Designing a nanobody against UPF0235 protein A3K68_02990 from Euryarchaeota

Target: MAGPIVREVEGHLVLEVVVAPGAARTEVRGEDPWRRALRIRVAAPARAGEANAELVRFLAERLRVPPSSVRIVSGARSNRKRVVLLDVPRDAVERALGTWRT

Starting nanobody (both chains numbered sequentially): QVQLVESGGGLVQPGGSLRLSCAASGFTFSISNFAWFRQAPGKEREGVSWLIVFEGRTTYVDSVKDRFTISRHNANNTVYLQMNMLKPEDTAIYYCAAKDPYNGLSIRENVQYWGQGTQVTVSS

Computed backbone of the complex, before any changes:
Amino acid sequence: MAGPIVREVEGHLVLEVVVAPGAARTEVRGEDPWRRALRIRVAAPARAGEANAELVRFLAERLRVPPSSVRIVSGARSNRKRVVLLDVPRDAVERALGTWRT
Amino acid sequence: QVQLVESGGGLVQPGGSLRLSCAASGFTFSISNFAWFRQAPGKEREGVSWLIVFEGRTTYVDSVKDRFTISRHNANNTVYLQMNMLKPEDTAIYYCAAKDPYNGLSIRENVQYWGQGTQVTVSS
Repeated sequence: MAGPIVREVEGHLVLEVVVAPGAARTEVRGEDPWRRALRIRVAAPARAGEANAELVRFLAERLRVPPSSVRIVSGARSNRKRVVLLDVPRDAVERALGTWRT
Repeated sequence: QVQLVESGGGLVQPGGSLRLSCAASGFTFSISNFAWFRQAPGKEREGVSWLIVFEGRTTYVDSVKDRFTISRHNANNTVYLQMNMLKPEDTAIYYCAAKDPYNGLSIRENVQYWGQGTQVTVSS
């Protein structure tokens, strides 16, 4: 894996994600090294807001944080998204990412 | 409580300059997007400039391009609009606007918070 999928910007952790909607279940599909992003399939249609809401729900659940700590700050209408994680420790994110890697 | 408080307006001669300030509180400044809008007498409020933080992008309506500059300073939670080469048609109430990103919608699509405005009058 090259480049930072998780980086710090403005004092906050930022996660780069490439989203594929329309899946049977929401799951991490590994890393996309070309895009420098975490691949996530979401169990929501490719409808404005629904895929984003499912992404927020999934990340909040897996990181064990409130949904308000998960903010999509770029890419609302795009498969590639930047997600800011408010008040989430780096070791918590890295631990969760380690669990998701196969 | 979210607050946006504009200041720096006033009366200025054509060709002059003003710098507007917008002091922000009650939300996470460093991740929020900002804009300046203006409303001239008898006209609809219109967008003037936008600052999109995580895209690293500032944009302007054509009538103010190369004359106005939007900027921010995280250390004092303040957004600025530097206005140069002012013209009588720039006379308006100027409003600071902000959007705390949630689900990724941009401030171009929706404004979430408004300031109360500061008057700019350009007159000889």

All structures and outcomes here are computed predictions, with nothing measured in a laboratory.

Step 1. What does the nanobody mutation p.Ile52Glu do at a CDR2 position without steady target contact?

Result: It is predicted to be neutral, and the baseline stays. The variant has no reliable pose to interpret.

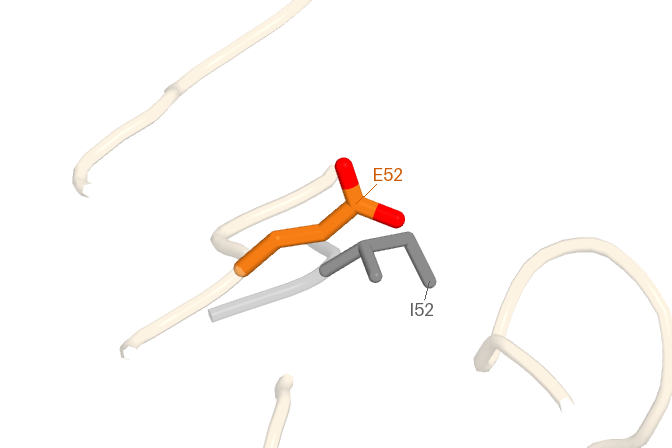
Close-up of p.Ile52Glu, with no target residue near enough to draw; throughout, old side chains are gray, new ones orange and target residues blue. Only one of the repeated predictions is pictured each time, with dashes for its possible hydrogen bonds; only those that persist from model to model count as bonds in the text.

Step 2. CDR3's Gly104 shares a backbone hydrogen bond with target Ile72. What follows from p.Gly104Tyr?

Result: The calculation disfavors it, and it is dropped. The pose becomes uncertain; this loop arrangement may lack room for a ring.

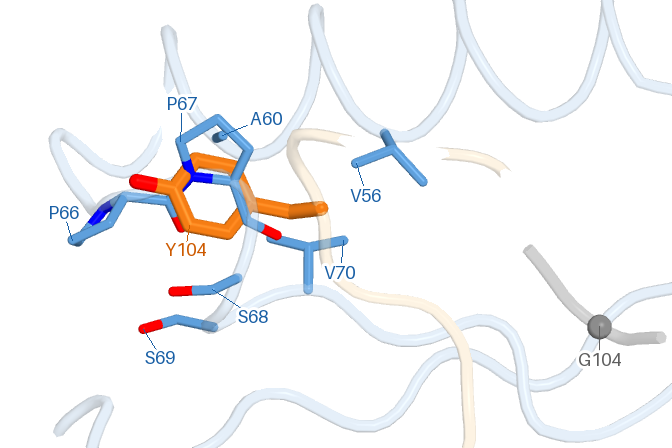
p.Gly104Tyr overlaid on the earlier pose, near target Val56, Pro67 and Val70.

Step 3. CDR1's Thr28 grazes target His12. How does p.Thr28Ile fare?

Result: Predicted binding is improved, giving a new baseline. Isoleucine brushes target Arg71 and Leu86, and its greasier side chain may suit the leucine.

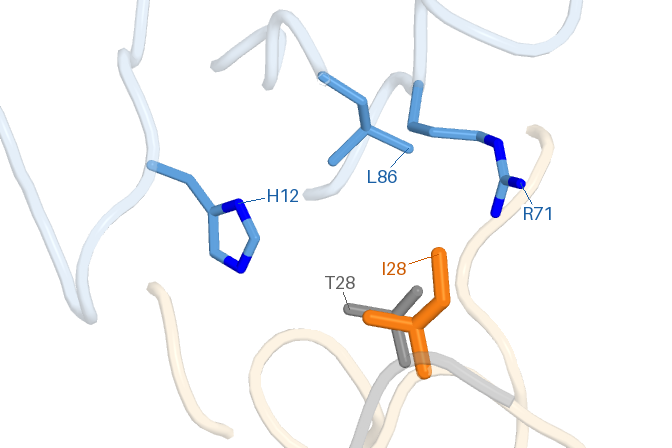
p.Thr28Ile with target His12, Arg71 and Leu86.

Step 4. In CDR3, Pro101 rests on target Val73 and Leu105 on target Ala76. What do p.Pro101Ser and p.Leu105Gly do together?

Result: The predicted effect is strongly positive, and both enter the baseline. The pose shifts: Ser101 meets target Arg71, while Gly105 has no steady contact. Nanobody Ile31 gains target Val73 and Val84, and nanobody Glu55 gains target Ser74. Nanobody Phe54 loses its Val84 contact and backbone bond to Arg82 on the target, and framework Arg72 loses its salt bridge to target Glu10. Added flexibility may let the loop reseat, but neither mutation can be credited alone.

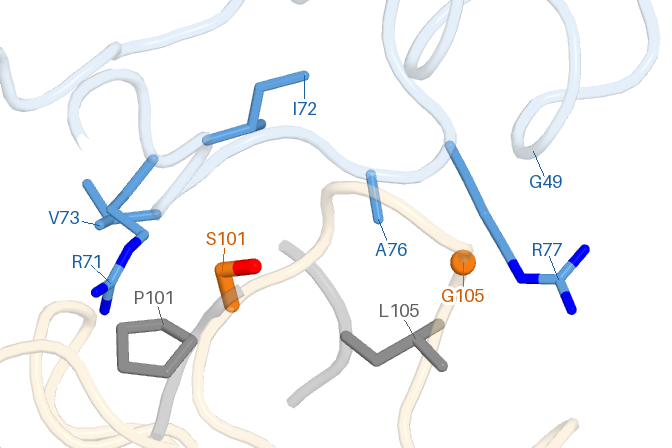
p.Pro101Ser and p.Leu105Gly with target Arg71, Val73 and Ala76.

Step 5. CDR2's Phe54 lies against target Val9, Val14, Val73 and Arg82. What about p.Phe54Leu?

Result: It is predicted to weaken binding and is discarded. Leucine keeps only target Val73, and contacts with target Arg71, Ser74 and Arg77 lapse elsewhere. It is probably too small to span this largely hydrophobic patch.

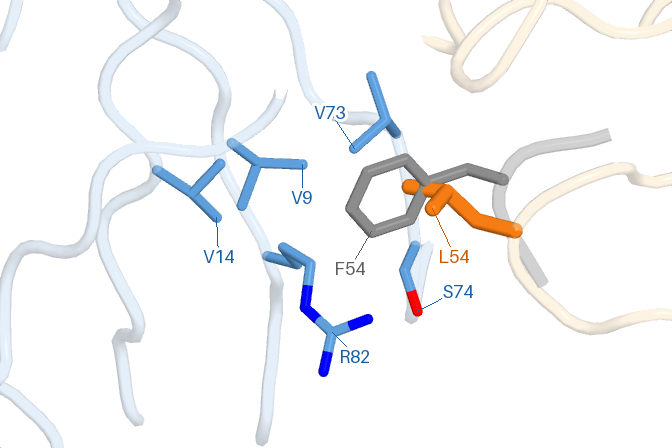
p.Phe54Leu with target Val9, Val14, Val73 and Arg82.

Step 6. Nanobody Asn103 touches target Val56 and hydrogen-bonds to the backbone of target Val70 and Ile72; nanobody Glu109 forms a salt bridge with target Arg77. How do p.Asn103Phe and p.Glu109Arg fare?

Result: The pair is strongly disfavored by the calculation and left behind. No dependable pose emerges. Lost hydrogen bonds or repulsion between arginines could contribute.

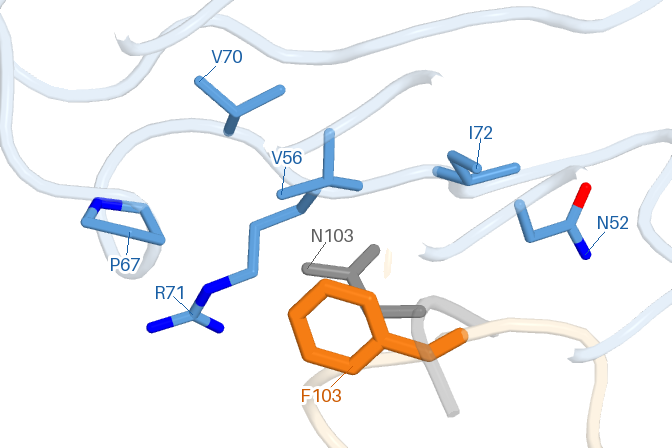
p.Asn103Phe with target Val56, Val70 and Ile72.

Step 7. Nanobody Glu55 hydrogen-bonds to target Ser74 and the Gly75 backbone, and nanobody Asp100 skims target Arg71. Nanobody Tyr102 lies along target Ile72, Val73, Ser74 and Ala76, its backbone bonding to target Asn52 and Ile72. What comes of p.Glu55Leu, p.Asp100Tyr and p.Tyr102Gln?

Result: Predicted binding is greatly reduced, so the baseline holds. The placement is uncertain. Losing the ring or either acidic group could matter, but their effects cannot be separated.

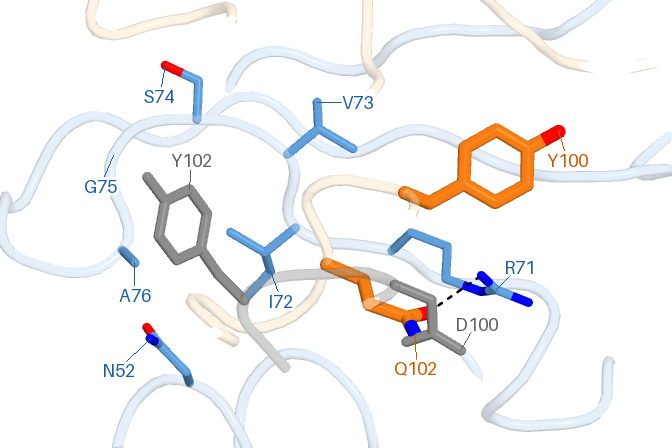
p.Tyr102Gln and p.Asp100Tyr with target Arg71, Ile72, Val73 and Ser74.

Step 8. What does p.Asn103Phe do alone, replacing the amide that bonds to target Val70 and Ile72?

Result: It is predicted to be highly deleterious and is not kept. With no credible pose, the explanation is tentative: the site probably needs a short polar group fitted to the target's backbone. This mutation could suffice to explain step 6, leaving the effect of p.Glu109Arg unknown.

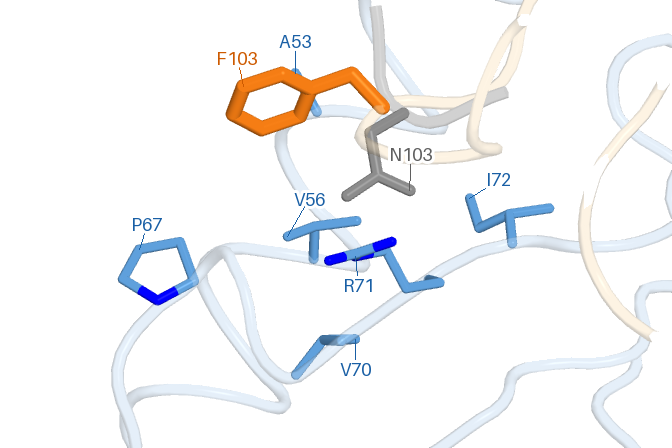
p.Asn103Phe with target Ala53, Val56, Val70 and Ile72.

Step 9. Nanobody Ile28, Ser101 and Glu109 contact target Leu86, Arg71 and Arg77, respectively. What happens with p.Ile28Val, p.Ser101Lys and p.Glu109Tyr?

Result: The predicted effect is strongly negative, and none is retained. The pose is unresolved. Placing lysine beside an arginine and removing a salt bridge are both plausible costs.

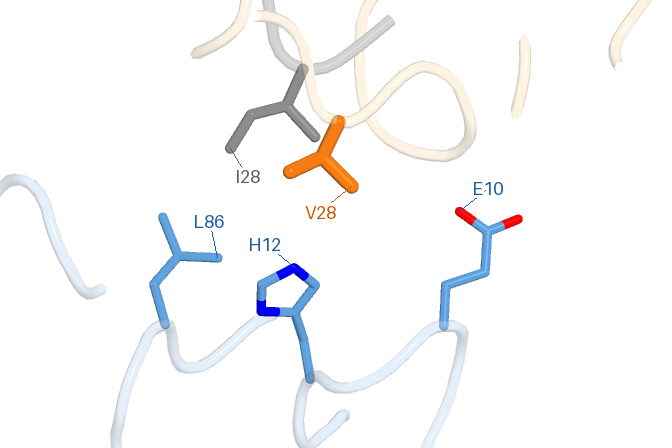
p.Ile28Val with target Glu10, His12 and Leu86.

Step 10. Nanobody Ile52 now grazes target Val73, while nanobody Gly104 and Ser106 lack steady contacts. How do p.Ile52Glu, p.Gly104Tyr and p.Ser106Gly fare together?

Result: The calculation favors the trio, which joins the baseline. Tyr104 settles on target Ala53, Glu52 still grazes target Val73, and Gly106 brushes target Ala76. Nanobody Glu55 gains a salt bridge to target Arg82 and nanobody Asn103 a backbone bond to target Ala53, while nanobody Ile31 leaves target Arg71. The tyrosine disfavored in step 2 may be accommodated by the shifted pose or neighboring glycines, though no mutation's contribution is isolated.

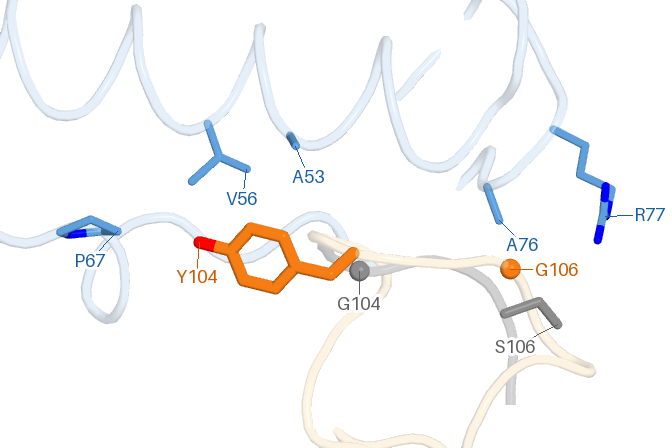
p.Gly104Tyr and p.Ser106Gly with target Ala53, Val56 and Ala76.

Step 11. Nanobody Asp100 sits against target Arg71. What is the effect of p.Asp100Glu?

Result: It is predicted to weaken binding sharply and is set aside. No trustworthy pose remains. Since the charge is preserved, side-chain length probably matters, perhaps for loop shape.

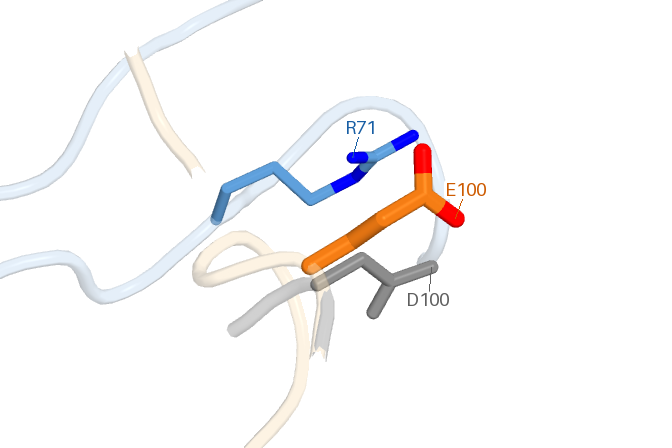
p.Asp100Glu overlaid on the earlier pose, beside target Arg71.

Step 12. Nanobody Ile31 contacts target Val73 and Val84. What does p.Ile31Val do?

Result: Predicted binding is reduced, and isoleucine stays. Valine retains only target Val84; one carbon smaller, it apparently cannot bridge both.

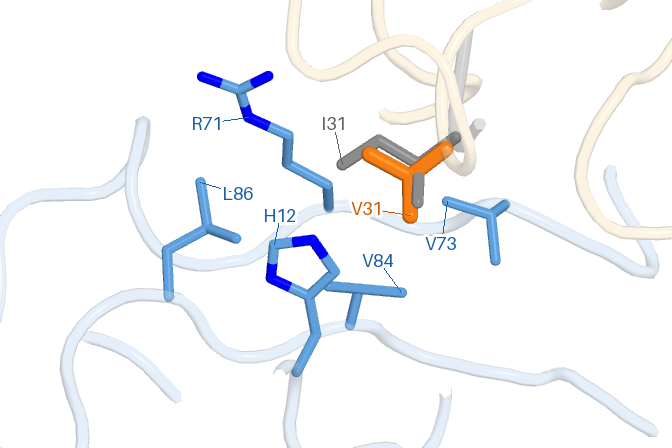
p.Ile31Val with target His12, Val73 and Val84.

Step 13. CDR1's Asn33 makes no steady target contact. How does p.Asn33Val fare?

Result: It is predicted to be beneficial and is carried forward. Valine makes no steady contact either, so the contacts do not explain the gain.

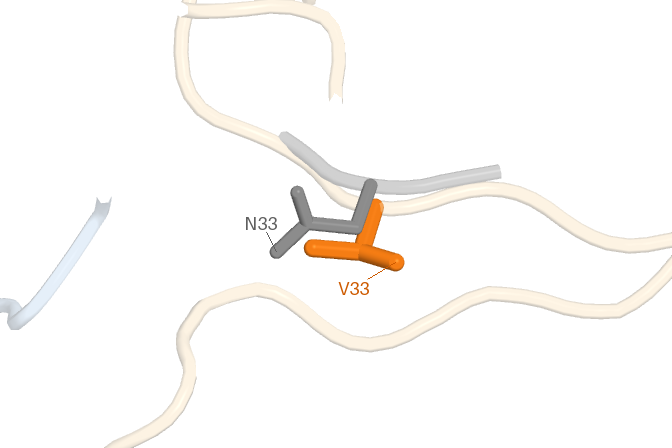
p.Asn33Val, with no target residue near enough to draw.

Step 14. Nanobody Tyr102 covers target Ile72 to Ser74 and Ala76, Tyr104 rests on target Ala53, and Ile107 skims target Ala76. What follows from p.Tyr102Val, p.Tyr104Leu and p.Ile107Phe?

Result: The calculation strongly disfavors them, leaving the baseline intact. Val102 keeps the backbone bond to target Ile72 and touches Ile72 and Ala76, but loses target Asn52, Val73 and Ser74. Leu104 meets target Gly49, and Phe107 finds no steady partner. The backbone bond to target Ala53 and salt bridge to target Arg77 also disappear. Reduced aromatic coverage at 102 and 104 may contribute.

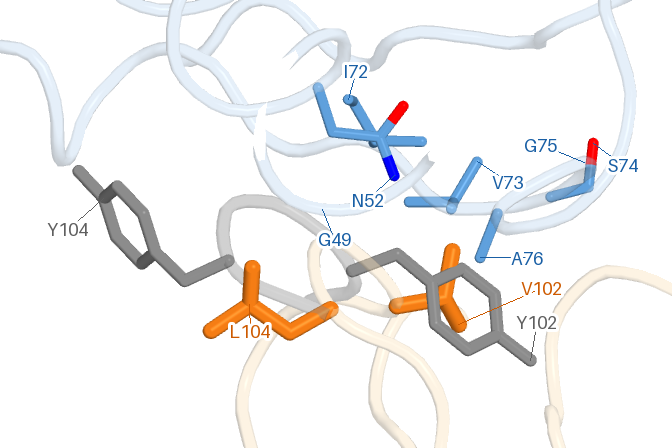
p.Tyr102Val and p.Tyr104Leu with target Gly49, Ile72, Val73 and Ala76.

Step 15. Nanobody Asp100 contacts target Arg71, Tyr104 contacts target Ala53, and Gly105 grazes target Gly49, Asn52 and Ala76. What about p.Asp100Gly, p.Tyr104Arg and p.Gly105Tyr?

Result: The set is predicted to be highly deleterious and is dropped. The pose is uncertain; crowding at 105 and loss of the aspartate are possible causes.

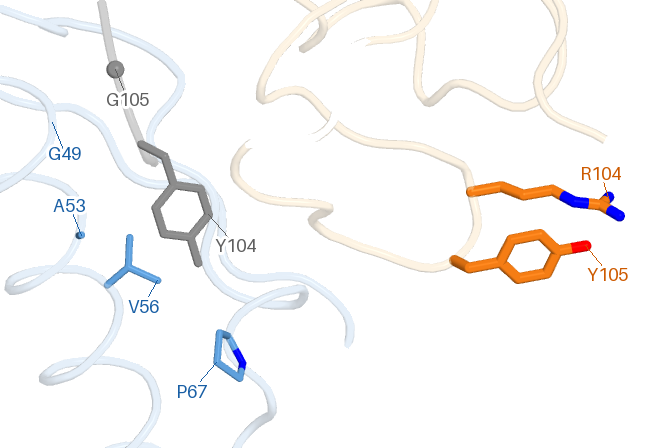
p.Tyr104Arg and p.Gly105Tyr overlaid on the earlier pose, near target Gly49, Ala53 and Val56.

Step 16. Nanobody Ser101 touches target Arg71, Tyr102 follows the target's Ile72 strand, and Gly106 brushes target Ala76 and Arg77. How do p.Ser101Gln, p.Tyr102Ile and p.Gly106Leu fare?

Result: Predicted binding is much reduced, and the baseline stands. No reliable placement is found. Enlarging two small residues while removing the ring may distort the loop.

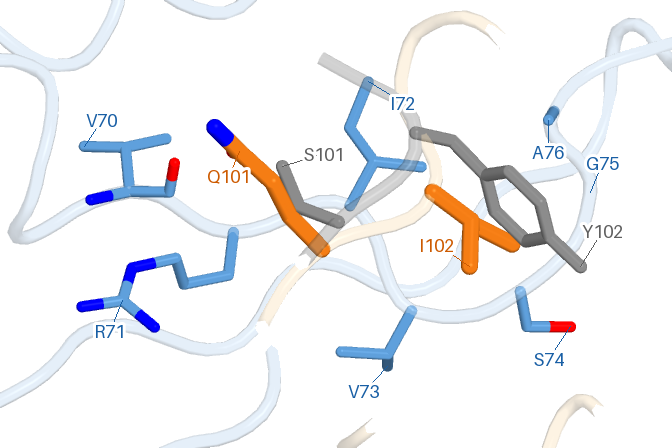
p.Tyr102Ile and p.Ser101Gln with target Arg71, Ile72, Val73 and Ala76.

Step 17. Nanobody Ser101 contacts target Arg71, while Asn103 touches target Val56 and bonds to the backbone of target Ala53, Val70 and Ile72. What do p.Ser101Pro and p.Asn103Gln do?

Result: The predicted effect is strongly negative, and neither is adopted. The pose is again doubtful. Proline may stiffen the loop, or glutamine may overreach the backbone partners.

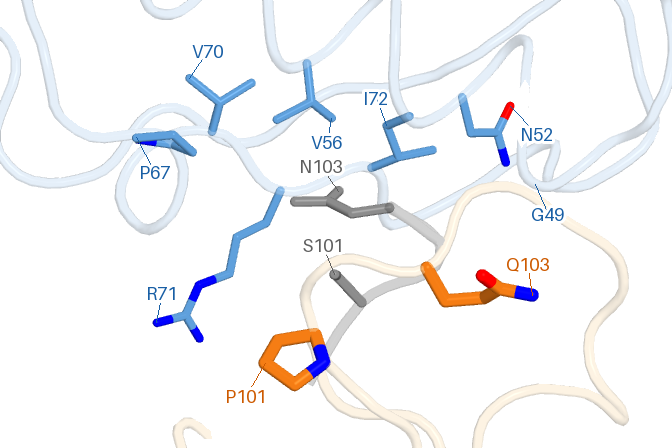
p.Asn103Gln and p.Ser101Pro overlaid on the earlier pose, near target Val56, Val70, Arg71 and Ile72.

The best design comes from step 13 and carries p.Thr28Ile, p.Asn33Val, p.Ile52Glu, p.Pro101Ser, p.Gly104Tyr, p.Leu105Gly and p.Ser106Gly. Its predicted binding is far better than the starting nanobody's, and its interface is confidently modelled.

Final nanobody: QVQLVESGGGLVQPGGSLRLSCAASGFIFSISVFAWFRQAPGKEREGVSWLEVFEGRTTYVDSVKDRFTISRHNANNTVYLQMNMLKPEDTAIYYCAAKDSYNYGGIRENVQYWGQGTQVTVSS

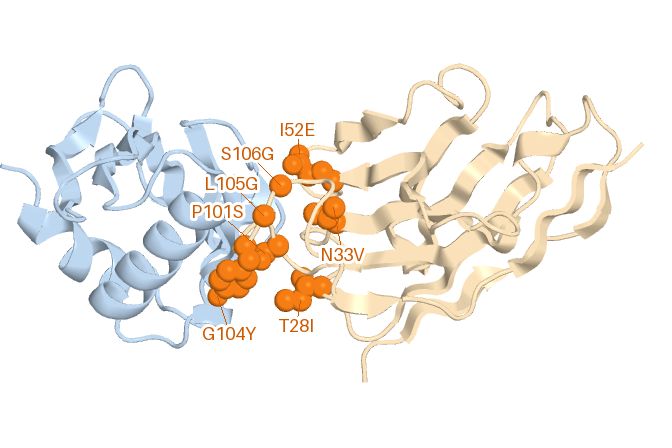
The final complex, with the target pale blue, the nanobody pale orange and side chains that differ from the start as orange spheres.

The predictions favor a CDR3 fitted against the target strand around Ile72, with nanobody Asn103 hydrogen-bonding to its backbone, Tyr102 lying along it and Tyr104 resting on the helix at target Ala53. They favor small residues at nanobody positions 101, 105 and 106, although this evidence, like that for the tyrosines, comes from combined mutations.

On the hydrophobic strands, they favor ample nonpolar side chains: nanobody Phe54 across target Val9, Val14 and Val73, Ile31 across target Val73 and Val84, and Ile28 at target Leu86. Around these, nanobody Ser30 bonds to target His12, and the acidic Glu55, Asp100 and Glu109 meet target Arg82, Arg71 and Arg77, respectively. Valine is favored at nanobody position 33 for reasons that remain unclear.

The calculations argue against shrinking nanobody Ile31 or Phe54, lengthening Asp100, or replacing Asn103 with a bulky ring. Every combination that removed Tyr102 or Glu109 is also strongly disfavored.